Q: What chemical problem does this site pose for a binder?

A: The target is ZapA, a bacterial cell division protein, in a version from Eubacteriales. Its site is mostly a long helical surface lined with greasy residues such as L29, L33, I54 and L58, with the aromatic rings of Y60 and Y81 among them. Polar and charged groups interrupt it: K3, D20 and N21 lie in loops, Y15 and Y16 on a strand, and K65 and R75 on helices. A binder must cover the grease while giving the charges suitable partners. All structures and binding effects discussed here are computed predictions; none has been measured.

Q: Here are the two chains, each numbered from its first residue.
Target, ZapA: MEKNKVKLTICGNEYYIVTDNDPKYVSDLGNALDETLTKILNENPRLSMTQAAILASLDYADVAKKASDTADNLRSQIKEYLEDSARYKMEAEVSRRDVERLNKELEMARSGSKMTSF
Starting binder, a three-helix minibinder: SELREIIEALIDLNDETLEILEENVTNPKIRRALDRLASDFDDFEDDFDADPDDDDEDDLEQDLITLAIYFLGAAKLAAAEAGVEAALARLARQ

In silico complex, binder last:
């Protein structure tokens, strides 16, 4: 398990991240963060780099929470769809067996009636 | 003052979000920074004002950038998982 030290350039400053992850992936995250912080600081020039980083972190945490809730909801829907499919399949099989049973009862009644009538 | 207001908003914004952050934080420096923000707001402000040329200010910025990278990664992962679940839901309905 090898750790990588990745250099990031964000808003003109250099930062270092030690990570188990692919350095290319972490570098791509750094580029995305640079874009986000640049936007925040341009729109809010009174904020410090530290304050912008806190706001970005809060926004990312909120996005992560909402996406996680969406995934949980979809997972529940998938479970319901599979359970409904299984129930419908079972109901069709019960109906098929009822038809077979009624056909046998009809044949026995017809056969019994013929014998009884004689 | 402005920093204090932002930190208060972060602390009060969403307790569930803070729990997710705690479950996903692996860097001990970031964890200490989160603990300091959550538990001792007045001491944090005193540290900030007492010595603006202090080396600790550089460590805080590095820790917060690391925190931001971590949460960006968490957000991307969660979005990808939601996308996979959406595709699976579509297939389950046929």
């Amino acid at each position: 398990m090898e750790k990588n030290k990745v250099k990031l350039t964000i808003c003109g400053n250099e930062y270092y991240i030690v990570t188990d992850n692919d350095p290319k992936y972490v570098s791509d995250l750094g580029n995305a963060l640079d874009e986000t912080l640049t936007k925040i600081l341009n729109e809010n020039p009174r904020l410090s780099m530290t304050q912008a980083a806190i706001l970005a972190s809060l926004d990312y945490a909120d996005v992560a929470k909402k996406a996680s809730d969406t995934a949980d909801n979809l997972r529940s829907q998938i479970k319901e769809y599979l359970e409904d499919s299984a129930r419908y399949k079972m109901e069709a099989e019960v109906s098929r067996r009822d038809v077979e049973r009624l056909n046998k009862e009809l044949e026995m009644a017809r056969s019994g009636s013929k014998m009884t009538s004689f | 003052s402005e920093l204090r207001e932002i930190i208060e908003a972060l602390i009060d914004l969403n307790d569930e979000t803070l729990e997710i952050l705690e479950e996903n934080v692996t860097n001990p420096k970031i964890r200490r920074a989160l603990d300091r923000l959550a538990s001792d707001f007045d001491d944090f402000e005193d540290d900030f004002d007492a010595d603006p040329d202090d080396d600790d200010e550089d460590d805080l910025e590095q820790d917060l950038i690391t925190l931001a990278i971590y949460f960006l990664g968490a957000a991307k992962l969660a979005a990808a998982e939601a996308g996979v679940e959406a595709a699976l839901a579509r297939l389950a309905r046929q």
This binder is the first parent sequence. Round one is I69L+A82N+L88W, all on binder helix 3. I69 sits against target L8, L29 and L33, A82 against T70 and A71, and L88 only grazes I78. Should I expect the trio to leave binding to the target intact, or change it?

A: Change it, for the worse, by prediction. The parent sequence stays. The model does not settle on a reliable placement for the variant, so its new contacts are unknown. One possible cost is N82, which puts a polar group beside the target's A71.

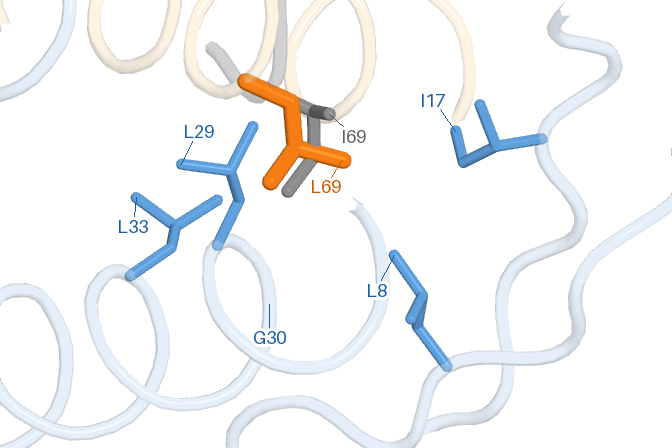
Close-up of I69L, with the old side chain gray, the new one orange, and target residues L8, I17, L29, G30 and L33 blue. Throughout, dashed lines are the polar contacts of just the one model drawn; only those that persist from model to model count as bonds in the text.

Q: Round two is A68V+F71A+G73A, also on helix 3. A68 touches target L33, and its backbone hydrogen-bonds to S57. F71 lies on S57 and Y60, while G73 lightly meets Y25 and L29. Which direction does the affinity for the target move?

A: Downward, in the predictions, so the parent sequence is unchanged. Again no trustworthy pose emerges. Valine is bulkier than alanine and may crowd the surface near L33, but the three effects cannot be separated.

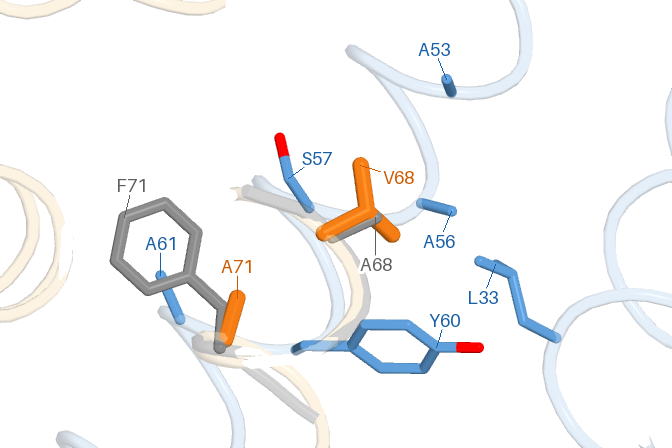
Close-up of A68V and F71A, with target residues L33, A53, A56, S57, Y60 and A61.

Q: Round three is Q62E+A92S. On helix 3, Q62 rests on target Y15 and its side chain hydrogen-bonds to the backbone of Y16. A92, near the helix's end, touches Y81. Answer with up, down, or flat: how does the variant affect binding?

A: Down, and by a large predicted margin. The parent sequence stays. The variant's contacts are not resolved. A likely factor is that glutamate replaces a neutral amide with a negative charge where the amide had a hydrogen bond, though A92S came along too.

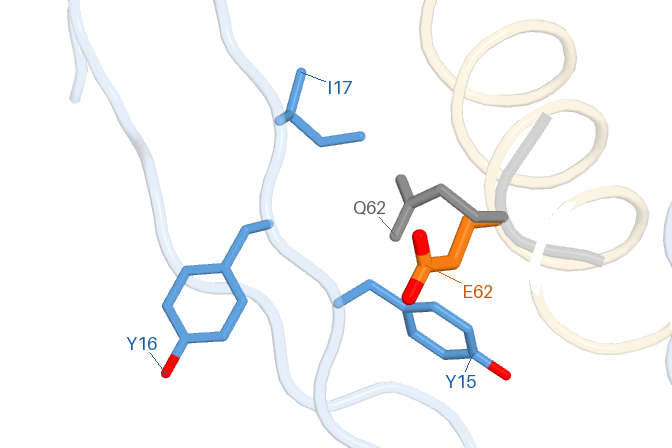
Close-up of Q62E, with target residues Y15, Y16 and I17.

Q: Round four is E2Q+I20Q+L67H. On helix 1, E2 skims target R46 and Q51, and I20 lies against K65. On helix 3, L67 just reaches S57. Briefly: this trio and binding?

A: Impairs it, according to the model, and the parent sequence is kept. The predicted placement is too uncertain to read contacts from. I20Q may contribute, since a polar amide replaces a greasy side chain that lay along K65, but nothing isolates it.

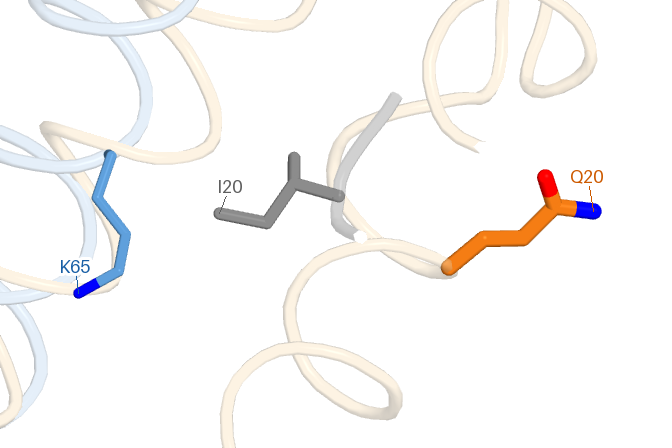
Close-up of I20Q, the variant laid onto the earlier design's pose, with target residue K65.

Q: Round five is E61S+I65V on helix 3. E61 hydrogen-bonds to target Y15 and also touches M49; I65 sits against Y15 and L33. Verdict on the pair?

A: Detrimental, as predicted, so the parent sequence stands. No dependable pose shows what replaces those contacts. Both new side chains are smaller than the old ones, which probably leaves Y15 less well covered.

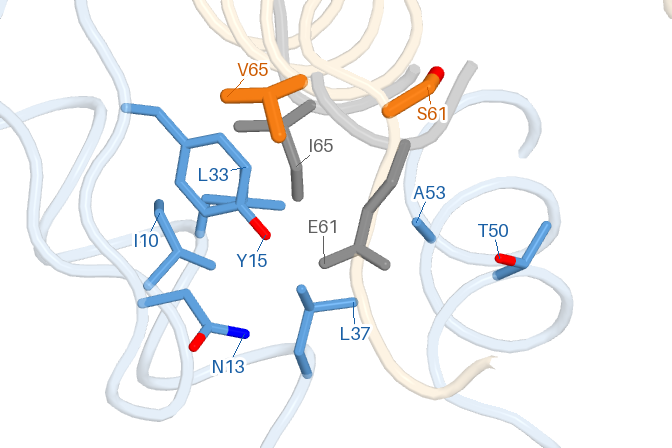
Close-up of I65V and E61S, with target residues I10, N13, Y15, L33, L37, T50 and A53.

Q: Round six is E2K+L67P+R93K. E2, on helix 1, skims target R46 and Q51. On helix 3, L67 grazes S57 and R93 rests on Y81. Should I expect these to leave binding intact, or change it?

A: Change it, for the worse, in the model's estimate; the parent sequence remains. K2 has no lasting contact, P67 still only grazes S57, and K93 meets Y81 more weakly than arginine did. I20 leaves K65, while L21, F71 and A78 gain contacts with L58, A61 and A67 respectively. The likeliest trouble is proline, which fits poorly inside a helix.

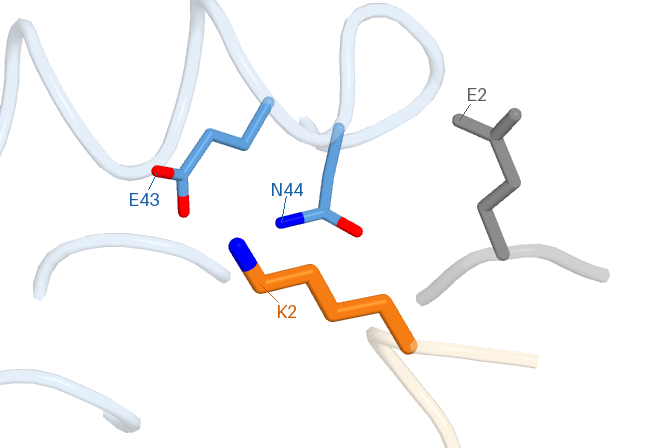
Close-up of E2K, the old binder laid onto the new pose, with target residues E43 and N44.

Q: Round seven is L3H+L64F+L67S. L3, on helix 1, touches target Q51. On helix 3, L64 sits against T50 and I54, and L67 again grazes S57. Which direction does the predicted affinity move?

A: Downward, and the parent sequence holds. The model cannot place this variant with confidence. Two leucines become polar residues, which may weaken the greasy face, but the share owed to each substitution is unknown.

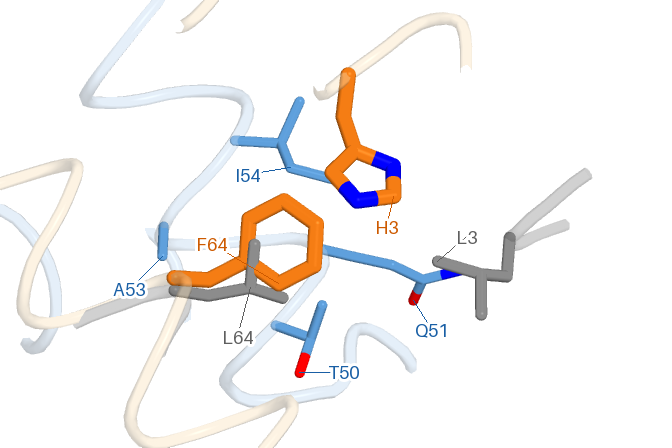
Close-up of L64F and L3H, with target residues T50, Q51, A53 and I54.

Q: Round eight is S39R+L88R. S39, on helix 2, has no steady contact with the target; L88, on helix 3, barely meets I78. Up, down, or flat?

A: Up, by prediction. Both arginines carry forward into a new parent sequence. R88 now lies firmly against I78, while R39 has no steady contact yet. Arginine's long chain can probably cover I78 while its charge stays in water, though S39R may share the credit.

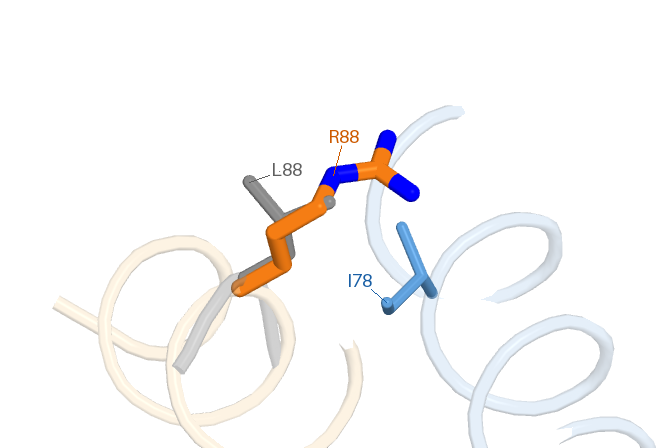
Close-up of L88R, with target residue I78.

Q: Round nine, on that new parent, is Q62R+I65V. Q62 still touches target Y15 and hydrogen-bonds to the backbone of Y16, and I65 sits against Y15 and L33. Briefly: this pair and binding?

A: Impairs it, the predictions say, so neither is kept. R62 still touches Y15 but loses the hydrogen bond to Y16, and V65 loses L33. Valine's smaller size plausibly explains the second loss; the pair does not show which matters more.

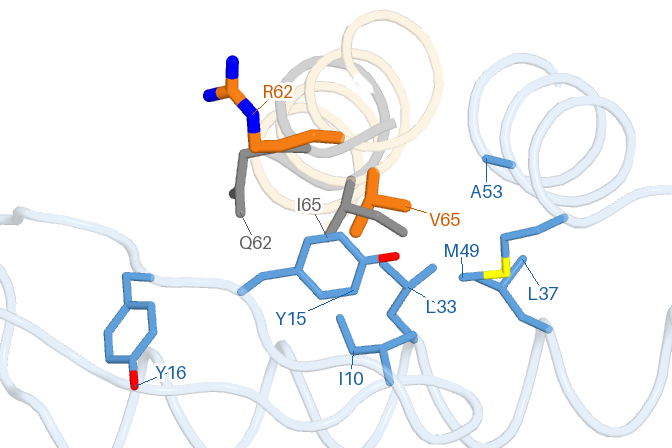
Close-up of I65V and Q62R, with target residues I10, Y15, Y16, L33, L37, M49 and A53.

Q: Round ten is N24T+G73A+A87E. N24, on helix 1, and A87, on helix 3, have no steady contact with the target. G73, on helix 3, lightly meets Y25 and L29. Verdict on the trio?

A: Beneficial, as modelled, and all three join the parent sequence. T24 now grazes I54, A73 keeps the same light contacts, and E87 still touches nothing steadily. The pose shifts, bringing A82 against A67. Alanine favors a helix more than glycine does, which may help, but the contacts alone do not explain the gain.

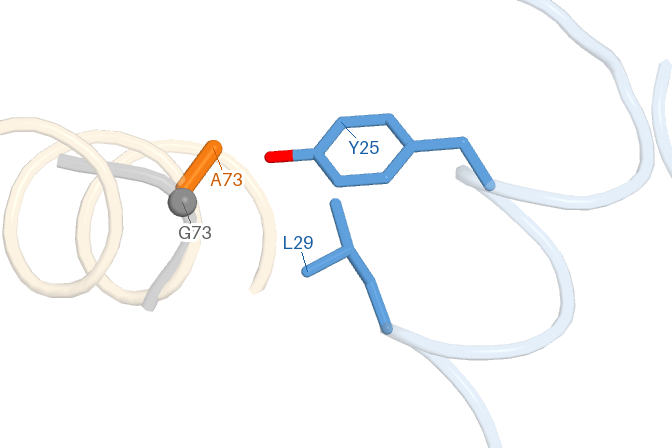
Close-up of G73A, with target residues Y25 and L29.

Q: Round eleven is F71T+L72F+A82M, all on helix 3. In this parent, F71 touches target S57, Y60 and A61, L72 touches L29 and Y60, and A82 touches A67 and T70. Should I expect binding to stay intact, or change?

A: Change, for the better, and by a large predicted margin. All three are carried forward. T71 gives up S57 but keeps Y60 and A61, F72 adds A32 to its old partners, and M82 keeps A67 and T70. The pose shifts again: I6 reaches I54, I20 returns to K65 and T24 meets S68, while I65 leaves L33 and A75 leaves A64. The larger ring at 72 probably covers more of the greasy surface, but the trio was not separated.

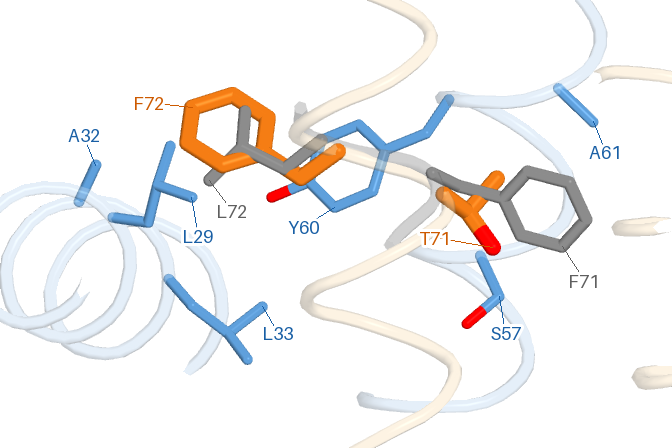
Close-up of L72F and F71T, with target residues L29, A32, L33, S57, Y60 and A61.

Q: Round twelve is M82A+A89L+R93H on helix 3. M82 touches target A67 and T70, A89 touches I78, and R93 hydrogen-bonds to Q77 and Y81 while lying on Y81. Which direction does the affinity move?

A: Nowhere; it stays about level in the predictions, and the parent sequence is kept. A82 touches T70 and A71, L89 keeps I78, and H93 stays on Y81 without the hydrogen bonds. Elsewhere R36 meets D20, A75 regains A64, and A92's backbone hydrogen-bonds to Y81. These new contacts may offset what is lost.

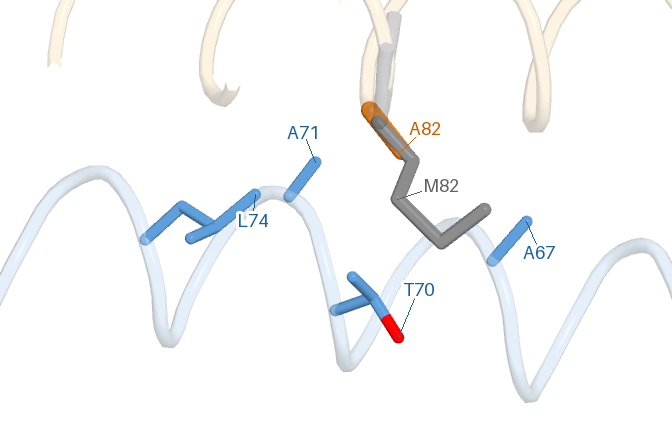
Close-up of M82A, with target residues A67, T70, A71 and L74.

Q: Round thirteen is D43L+M82S. D43, on helix 2, forms a salt bridge with target K3; M82, on helix 3, touches A67 and T70. Up, down, or flat?

A: Down, with a large predicted loss, so the parent sequence stays. L43 has no steady contact, and S82 meets T70 and A71. I6, L13 and T24 lose I54, A61 and S68, while I65, L67 and A75 gain L33, S57 and A64. Leucine cannot pair with K3's charge, a likely cost, although M82S may add to it.

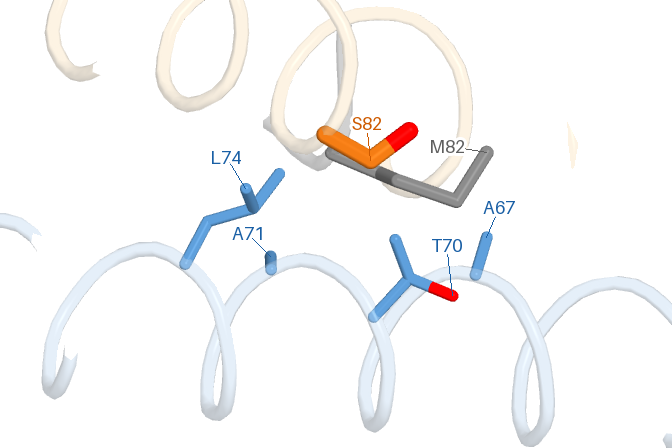
Close-up of M82S, with target residues A67, T70, A71 and L74.

Q: Round fourteen is R36I+A75M. R36, on helix 2, touches and hydrogen-bonds to target N21. A75, on helix 3, sits against Y60 and V63. Briefly: this pair and binding?

A: Impairs it, severely in the model, and neither is kept. I36 has no steady contact, while M75 keeps Y60 and V63. I6, L13 and T24 again lose I54, A61 and S68; T17, I65 and E81 gain L58, L33 and A71. Isoleucine's side chain cannot hydrogen-bond to N21, a plausible part of the loss.

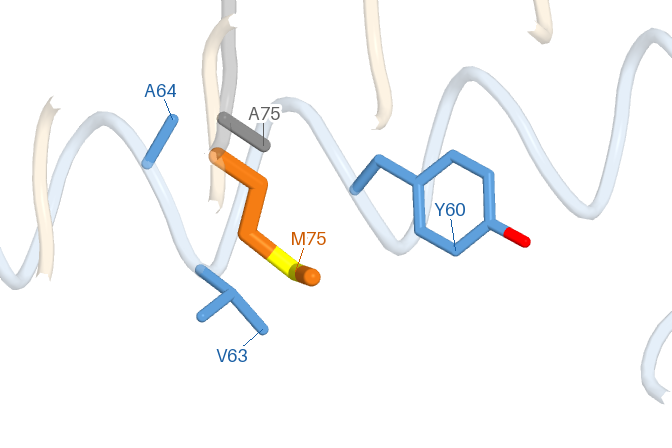
Close-up of A75M, with target residues Y60, V63 and A64.

Q: Round fifteen is D40Q+E61R+L64F. D40, on helix 2, has a salt bridge with target K3, hydrogen bonds to T19 and the backbone of D20, and contact with both T19 and D20. On helix 3, E61 hydrogen-bonds to Y15 and touches M49, and L64 sits against T50, A53 and I54. Verdict?

A: Detrimental, by a wide predicted margin; the parent sequence stands. Q40 hydrogen-bonds to T19, N21 and the backbone of V18, but has no salt bridge. R61 only grazes Y15 and T50, and F64 keeps just T50. A75 gains A64. Neutral glutamine cannot answer K3's charge, which probably hurts, but the other two substitutions also lose contacts.

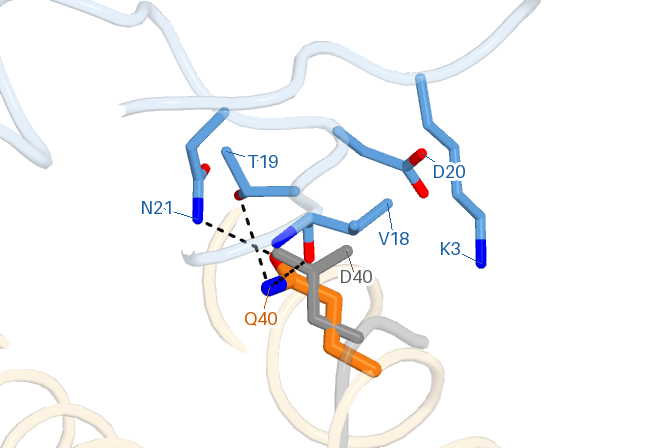
Close-up of D40Q, with target residues K3, V18, T19, D20 and N21.

Q: Round sixteen is I6A+A74D+K76Q. I6, on helix 1, touches target I54. On helix 3, A74 grazes A64 and K76 lies on L29. Should I expect binding to stay intact, or change?

A: Change, for the worse, and strongly so in the predictions. The parent sequence remains. A6 has no steady contact, D74 still grazes A64, and Q76 only skims Y25 and L29. The pose shifts; L13, I20 and T24 lose A61, K65 and S68, though K29 gains a salt bridge with D20. Alanine is probably too small to fill isoleucine's place by I54, but the trio leaves the blame shared.

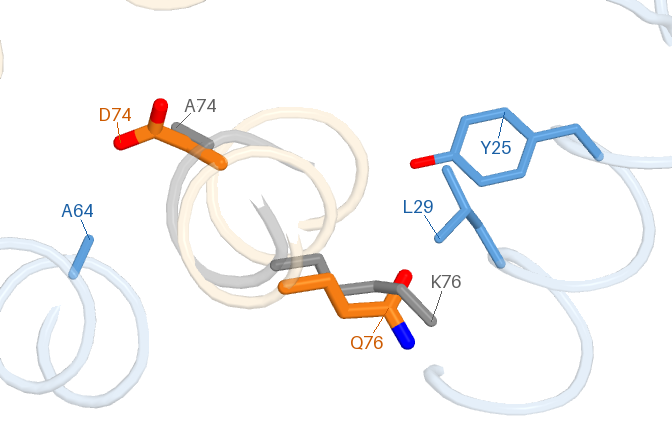
Close-up of K76Q and A74D, with target residues Y25, L29 and A64.

Q: Round seventeen is D15E+R93H. D15, on helix 1, has no steady contact with the target; R93, on helix 3, hydrogen-bonds to Q77 and Y81 and lies on Y81. Which direction does the affinity move?

A: Nowhere, or close to it, by prediction, and the parent sequence is kept. E15 still has no steady contact, and H93 stays on Y81 without the hydrogen bonds. Histidine's aromatic ring may suit the tyrosine well enough to limit the cost.

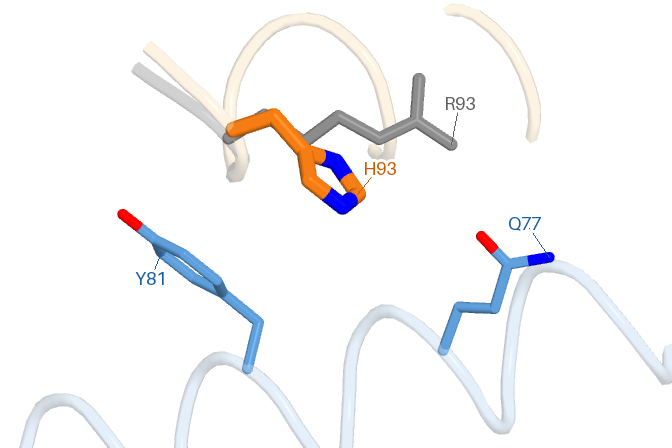
Close-up of R93H, with target residues Q77 and Y81.

Q: Round eighteen is T71F+R93H on helix 3. T71 touches target Y60 and A61; R93 makes the same contacts as before. Up, down, or flat?

A: Flat, as far as the model can tell, so the parent sequence does not change. F71 regains S57 beside Y60 and A61. H93 keeps Y81, including a hydrogen bond, but loses Q77, and R36 meets D20. Both side chains at 71 can cover Y60, which may be why the swap matters little.

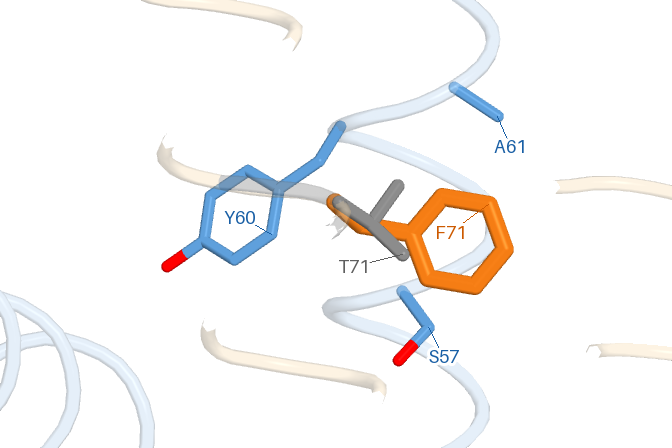
Close-up of T71F, with target residues S57, Y60 and A61.

Q: Which sequence is the overall best, then?

A: The parent from round eleven, which carries S39R, L88R, N24T, G73A, A87E, F71T, L72F and A82M. Its predicted binding is far better than the starting binder's, and its modelled interface is confident. In that model R39 does form a salt bridge with target D20.
Best binder: SELREIIEALIDLNDETLEILEETVTNPKIRRALDRLARDFDDFEDDFDADPDDDDEDDLEQDLITLAIYTFAAAKLAAAEMGVEAERARLARQ

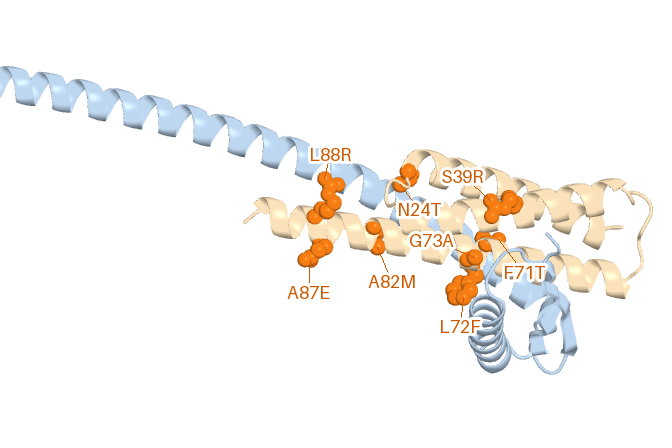
The whole final complex, with the target pale blue, the binder pale orange, and the side chains that differ from the start shown as orange spheres.

Q: What does this target want from a binder?

A: The predictions favor a greasy helix 3 with well-fitted side chains. Keep isoleucine at 65 and leucine at 64, since valine and phenylalanine there appear only in losing groups. A large aromatic at 72 looks promising against L29, A32 and Y60, though it was never tested alone. Position 82 accepts methionine or alanine, while asparagine and serine appear only in losing groups. On helix 1, isoleucine at 6 and 20 seems worth keeping for I54 and K65.

The polar edge wants matched partners: acids at 40 and 43 for K3, arginine at 36 for N21, glutamate at 61 for Y15, and a neutral glutamine at 62 for Y15 and Y16. Every replacement tried at these positions came in a losing group, always with company, so each one's share is uncertain. Arginine at 88 looks useful along I78. Positions 71 and 93 are more forgiving: threonine or phenylalanine serves at the first, arginine or histidine at the second. Above all, avoid removing the charge partners of K3, putting a charge at 62, or placing proline within helix 3.